# Side-chain edits in a minibinder against the ferredoxin DbtAb

A loop phenylalanine, flanked by a serine and a proline, was the most distinctive residue of the site on the target, the initial dioxygenase ferredoxin DbtAb from Burkholderiaceae. A 73-residue minibinder was edited against this site, and each mutant was compared with the parent, the best design up to that point. All structures and binding effects here are computed predictions, not laboratory measurements.

Target sequence: MGNKVYLCEVQCVPEGKMKRVDVEGLQPLAVFNVGSQFYVTSNICTHNVAVLTDGYFEGEIVECPLHGGSFNVKTGEPCSFPCEIPVKTYETVVENGKIYIAE

Starting binder: SNNFAYRLYPVVVEYEGRTFYAYVQPISKRVYVMESVDGILQDIVVKTYKREEIENLTDEEIGELALKHLKEQ

Here is the predicted structure of the unmutated complex.
């Protein structure tokens, strides 16, 4: 049984929504619901120190609230200028209505 | 599904001997015009639109819109 870190309940992140989760010892996290699949990234924009969950989210793309950079939430890859560095992604585990990341 | 084609590269605009970088973000409904000053991007123009007004702009149209805003400064 591998280590996993509890984040939140699935009902806290409805379809098409994102949620900030803070875990001691980790940088802030962002949880995204795309088509009833959950994805987790670092919540810090790699271009500017801004919080992604303060930005805009549609489909599988999150736009940073500062300077408008964007990332694919599934892969962490930047989708548009000015972002060039991917955001960190985490392996997501969903069990018994709870969302975790695997370490 | 998102039909807007996100751009990895901005539209480059020259105005009054200065170089600017223009791009559009349809989710936030914004047009950005930026200038690199000592390697740091600076917000010169940030304008909000209706999504349908900006989601289908060509690179040429984005450049023209950027020039319009720069002239209004």
């Amino acid at each position: 049984m591998g280590n996993k870190v509890y984040l939140c309940e699935v009902q806290c992140v409805p379809e098409g929504k994102m949620k900030r989760v803070d875990v001691e010892g980790l940088q802030p996290l962002a949880v995204f619901n795309v088509g009833s699949q959950f994805y987790v990234t670092s919540n810090i924009c790699t271009h500017n120190v801004a919080v992604l969950t303060d930005g805009y989210f549609e489909g599988e793309i999150v736009e940073c609230p500062l300077h408008g950079g964007s990332f694919n939430v599934k892969t962490g890859e930047p989708c548009s200028f000015p972002c060039e560095i991917p955001v960190k992604t985490y392996e997501t585990v969903v069990e018994n209505g709870k969302i975790y990341i695997a370490e | 599904s998102n039909n807007f084609a996100y751009r990895l590269y901005p539209v480059v605009v020259e105005y009054e001997g200065r170089t600017f970088y223009a791009y559009v973000q349809p989710i936030s409904k914004r047009v950005y015009v930026m200038e690199s000053v000592d390697g740091i991007l600076q917000d010169i123009v940030v304008k909000t639109y209706k999504r349908e007004e900006i989601e289908n702009l060509t690179d040429e149209e984005i450049g023209e819109l950027a020039l319009k805003h720069l002239k209004e400064q």

Mutant 1. V12I/V45A/H69V altered binder residues in strand 1, strand 4 and the helix, none in steady contact with the target. The mutant scored above the starting design and became the parent. The new side chains also stayed off the target, so contacts did not explain the gain.

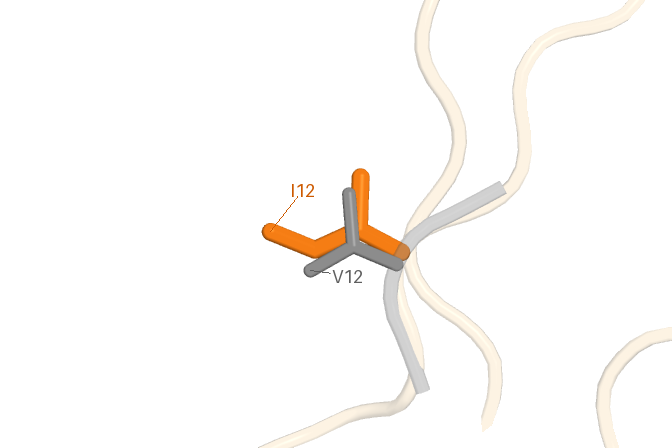
V12I, with the old side chain in gray and the new in orange; target residues, blue in the close-ups, are too distant to appear here. The close-ups each come from a single predicted structure, whose polar contacts are dashed; the description keeps to bonds found in a majority of the models.

Mutant 2. R7N/L8K/I27L changed two binder loops. R7 had a backbone hydrogen bond with target F81, L8 rested on target C79, and I27 lay against target Y56, F57, E58, I61 and E63. The mutant underperformed in silico. N7 kept the backbone bond, but K8 only grazed the target and L27 lost target I61, suggesting a poorer nonpolar fit in both loops.

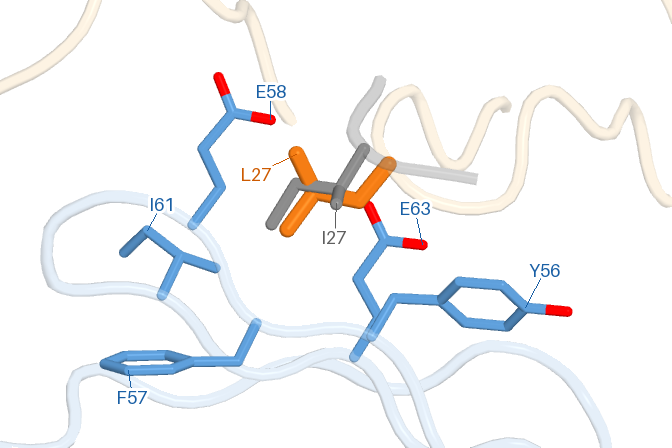
I27L beside target Y56, F57, E58, I61 and E63.

Mutant 3. Y9R/P10N replaced a tyrosine that brushed target F81 and a proline that sat against it. This pair scored below the parent. Both new residues only skimmed F81, and binder R7 and Y21 lost their contacts with it. The rigid proline may have held the loop around that ring.

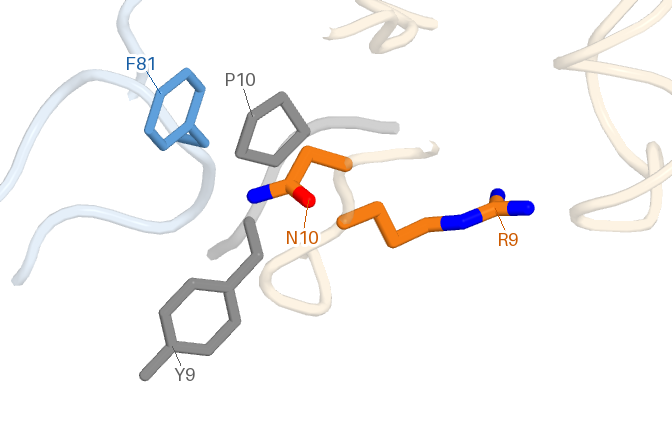
P10N and Y9R near target F81.

Mutant 4. L8P/I27T removed the leucine on target C79 and the isoleucine spanning the target strands from Y56 to E63. The mutant scored far below the parent, and no reliable binding arrangement was predicted. Proline may have distorted one loop while polar threonine weakened the other.

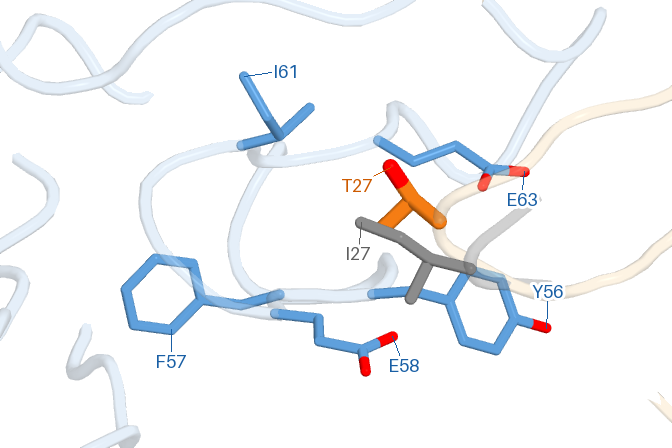
I27T with target Y56, F57, E58, I61 and E63.

Mutant 5. I27T/D43A combined the same isoleucine replacement with removal of an aspartate hydrogen-bonded to target H67. It underperformed the parent in silico. T27 retained only target Y56, losing the backbone bond to target E63, and A43 hardly reached H67. Either loss could have accounted for the decline.

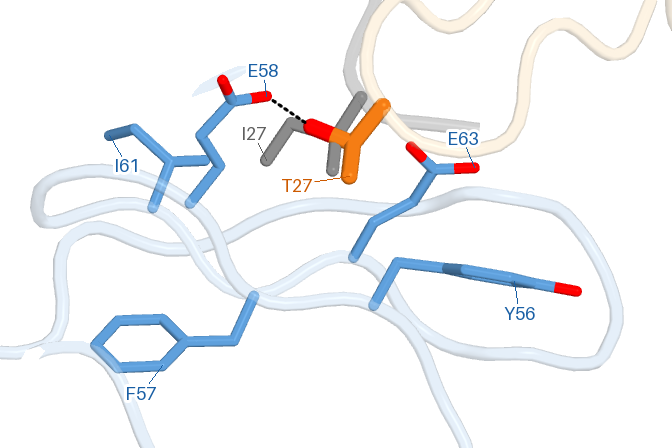
I27T facing target Y56, F57, E58, I61 and E63.

Mutant 6. Y23I/L41I edited the binder's sheet. Y23 had hydrogen-bonded to the backbone of target H67 and leaned on target F81 and P82, while L41 touched F81. The mutant outperformed the parent in silico, and both edits were carried forward. I23 contacted target G68 and F81, and I41 added target H47. Binder Q25 lost its bond to target S80 but gained bonds to the target backbone at C64 and G69, and binder Y32 gained one at P65. The smaller residue at 23 may have let the sheet settle closer.

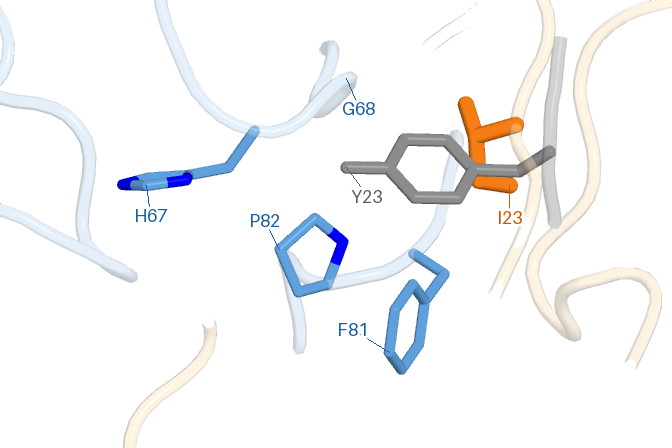
Y23I among target H67, G68, F81 and P82.

Mutant 7. Y6F/Y32S changed two tyrosines. Y6 lay across target I61, E63, S70 and C79 and hydrogen-bonded to E63; Y32 covered target L66 to G68 and bonded to the backbone of target P65. The result was a score below the parent's. F6 made no lasting contact and S32 only grazed G68, suggesting that the lost hydroxyl at 6, the lost ring at 32, or both had mattered.

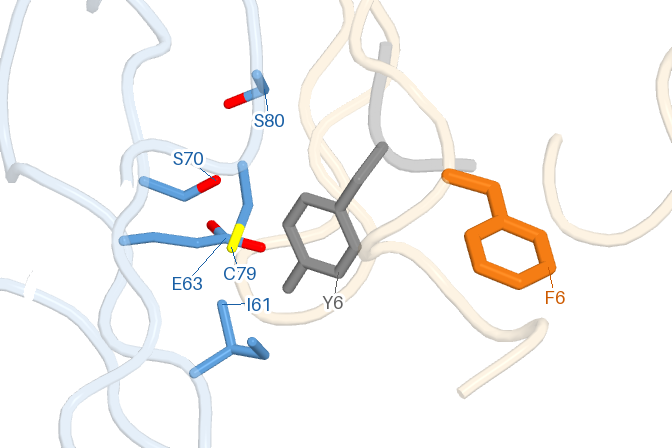
Y6F near target I61, E63, S70, C79 and S80.

Mutant 8. I23V/R51K shortened the residue against target G68 and F81 and replaced the arginine salt-bridged to target E58. The mutant scored about level with the parent, which was retained. V23 kept both contacts, whereas K51 made no steady one. A smaller branched side chain apparently sufficed at 23, and the salt bridge seemed dispensable here.

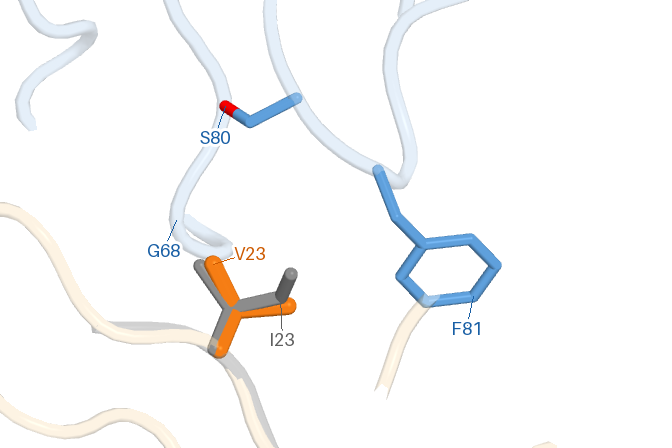
I23V beside target G68, S80 and F81.

Mutant 9. L8F/Q25G/R51L altered the leucine on target C79, the glutamine bonded to the target backbone at C64 and G69, and the arginine paired with target E58. In silico, it underperformed. The binder shifted, F8 and G25 made only glancing contacts, L51 made no steady one, and binder Y6 lost target I61 and E63. Removing the glutamine's hydrogen bonds plausibly loosened the register, although no edit was isolated.

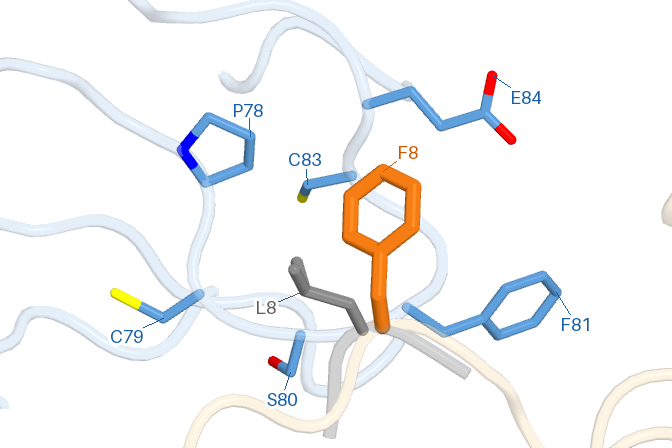
L8F near target P78, C79, S80, F81, C83 and E84.

Mutant 10. P26K/R30K/R51L replaced a proline that brushed target E63, an arginine hydrogen-bonded to target Y56, and the partner of target E58. The mutant scored far below the parent. K26 still only brushed E63, K30 touched Y56 without the bond, and the salt bridge disappeared. Binder L8 gained backbone bonds to the target, but binder Y6 lost target I61 and E63. Without its proline, the loop may have been less well ordered.

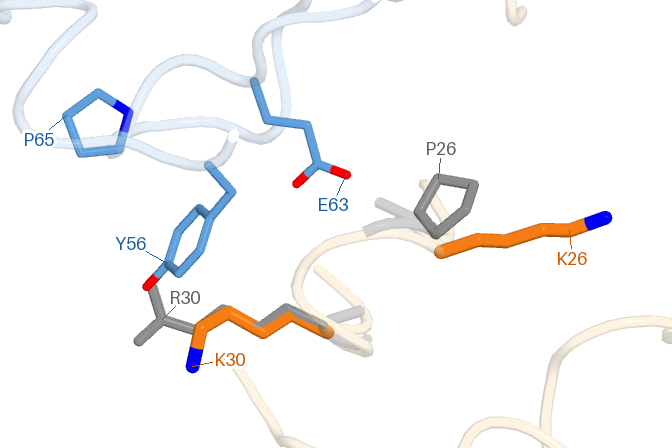
R30K and P26K with target Y56, E63 and P65.

Mutant 11. Y6F/I23Q removed the hydroxyl bonded to target E63 and put an amide in place of the isoleucine against target G68 and F81. It underperformed by a wide margin in silico. F6 kept only target I61. Q23 bonded to the F81 backbone but gave up the nonpolar contacts, and binder Q25 switched partners. A polar group was probably a poor exchange beside the aromatic ring, and F6 again held less than tyrosine had.

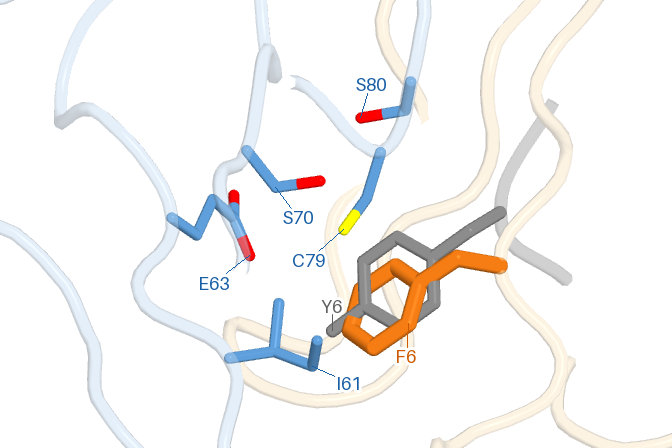
Y6F with target I61, E63, S70, C79 and S80.

Mutant 12. R7I/Y32Q/D43M changed the backbone partner of target F81, the tyrosine over target P65 to G68, and the aspartate bonded to both the side chain and backbone of target H67. The parent scored above this mutant. I7 touched target C79 instead, Q32 only skimmed the target loop, and M43 met H67 without hydrogen bonds. Nonpolar contact apparently did not make up for the lost bonds and ring.

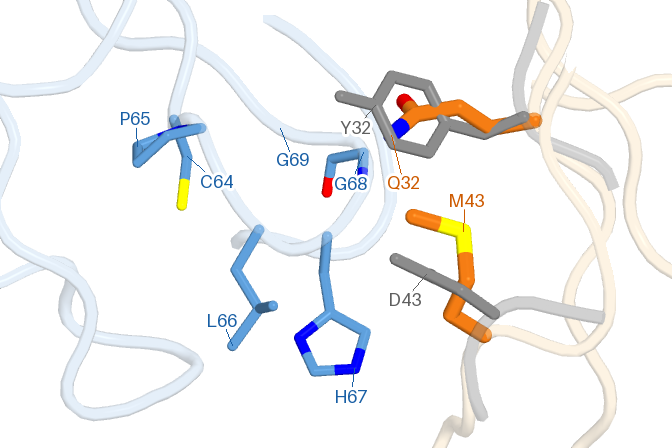
Y32Q and D43M along the target loop from C64 to G69.

Mutant 13. P10E/P26K replaced two prolines, one against target F81 and one at the edge of target E63. The score fell far below the parent's. E10 still contacted F81 and K26 gained a backbone bond to E63, but binder Y6, R7 and I41 lost target S70, F81 and H47, respectively. These scattered losses suggested that one or both prolines served to shape the loops.

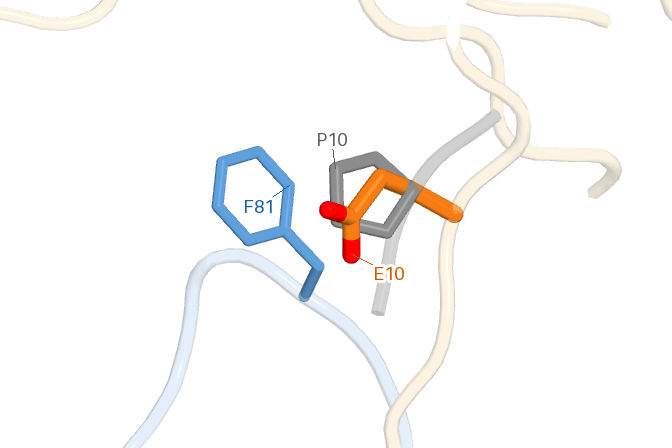
P10E beside target F81.

Mutant 14. I27L/R51L moved the branch point of the side chain lying across target Y56 to E63 and removed the charge facing target E58. The mutant heavily underperformed in silico, and its placement on the target was uncertain. Both edits bordered E58, so they may have weakened the same end of the interface together.

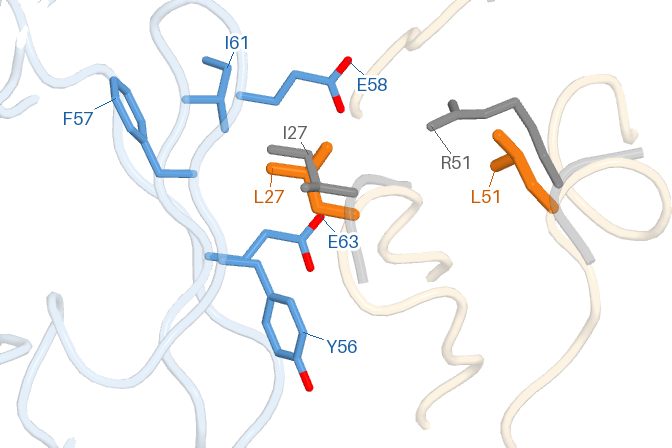
I27L and R51L near target Y56, F57, E58, I61 and E63.

Mutant 15. S28H/Y32F enlarged a serine that touched target Y56 and bonded to target E63, and removed the hydroxyl from the tyrosine bonded to the backbone of target P65. It scored far below the parent, with no dependable model of the complex. Histidine may have crowded the loop, and phenylalanine could not offer the hydroxyl's hydrogen bond.

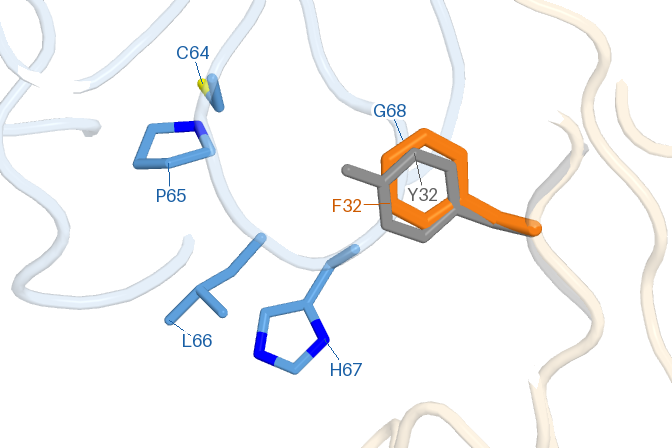
Y32F, laid onto the parent's pose, with target C64 to G68.

Mutant 16. L8I/I27V made conservative changes against target C79 and the target strands from Y56 to E63. This mutant scored below the parent. I8 kept C79 and added a backbone bond to target F81. V27 held target Y56, E58 and E63 but lost F57 and I61, and binder R51 lost its salt bridge. The contacts did not show which edit was responsible.

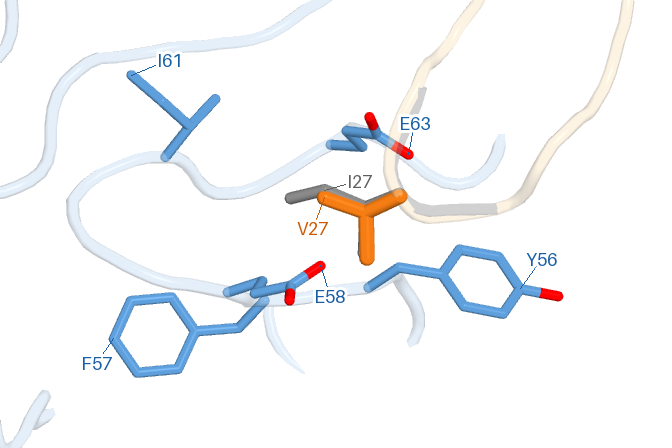
I27V against target Y56, F57, E58, I61 and E63.

Mutant 17. Y9R/R30K/I41L changed a tyrosine without steady target contact, the arginine bonded to target Y56, and the isoleucine touching target H47 and F81. It far outperformed the parent in silico and replaced it. The restored L41 reached target H47, H67, F81 and P82, and binder Y6 and L8 gained target S80, while R9 and K30 only grazed the target. Leucine's reach among these rings was a plausible cause, though not isolated. Y9R and R30K had each appeared in lower-scoring mutants, which pointed to their companion edits in those cases.

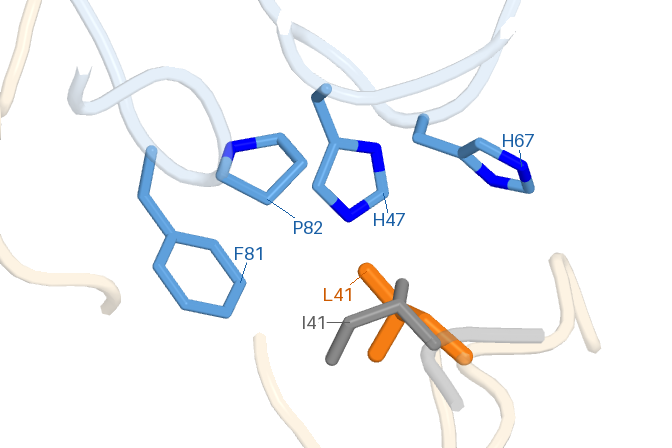
I41L among target H47, H67, F81 and P82.

Mutant 18. I27V/S28G trimmed the isoleucine across target Y56 to E63 and the serine that touched Y56 and bonded to E63 through both side chain and backbone. The mutant scored above the parent and was kept. V27 contacted target Y56, E58 and E63, and both new residues retained backbone bonds to E63. Fewer contacts did not explain the gain, but glycine may have eased the loop's turn, since I27V had fared worse alongside L8I with serine present.

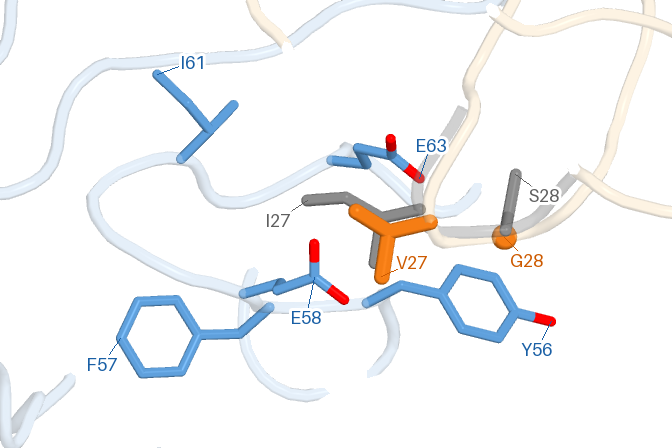
I27V and S28G with target Y56, F57, E58, I61 and E63.

Mutant 18 was the best design overall and scored far above the start, with a confidently predicted interface. Its net edits were Y9R/V12I/Y23I/I27V/S28G/R30K/V45A/H69V.

Final binder: SNNFAYRLRPVIVEYEGRTFYAIVQPVGKKVYVMESVDGILQDIAVKTYKREEIENLTDEEIGELALKVLKEQ

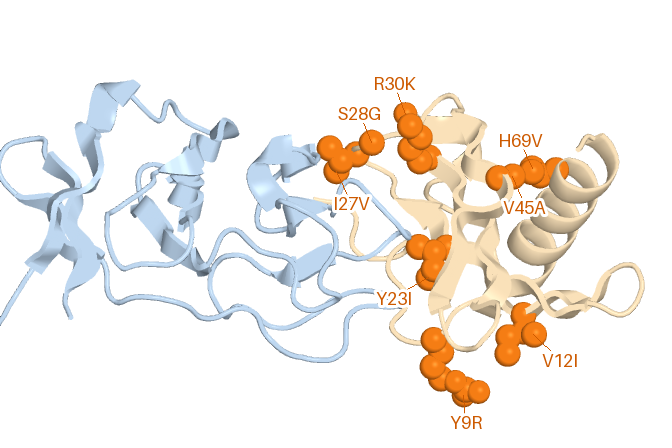
The final complex, with the target in pale blue, the binder in pale orange and side chains differing from the start as orange spheres.

Because edits came in groups, the preferences at single positions remained inferences. Around target F81, the predictions favored a largely nonpolar enclosure from binder P10, Y21, M34, isoleucine or valine at 23, and leucine at 41. The backbone of binder R7 bonded to F81, with L8 alongside on target P78 to S80.

Along target C64 to G69, they favored hydrogen-bonding side chains on the binder: Q25 and Y32 for the target backbone, and D43 for target H67. Target E63 was best met by binder Y6, with its hydroxyl intact, and by the backbone of a compact P26, V27, G28 loop. The salt bridge from binder R51 to target E58 persisted, although a lysine that lost it was tolerated.

On the binder, the predictions weighed against replacing P10 or P26, either tyrosine at 6 or 32, or the polar groups at 25 and 43. They also disfavored the mutants carrying substitutes for L8, glutamine at 23, threonine or leucine at 27, histidine at 28, or leucine at 51.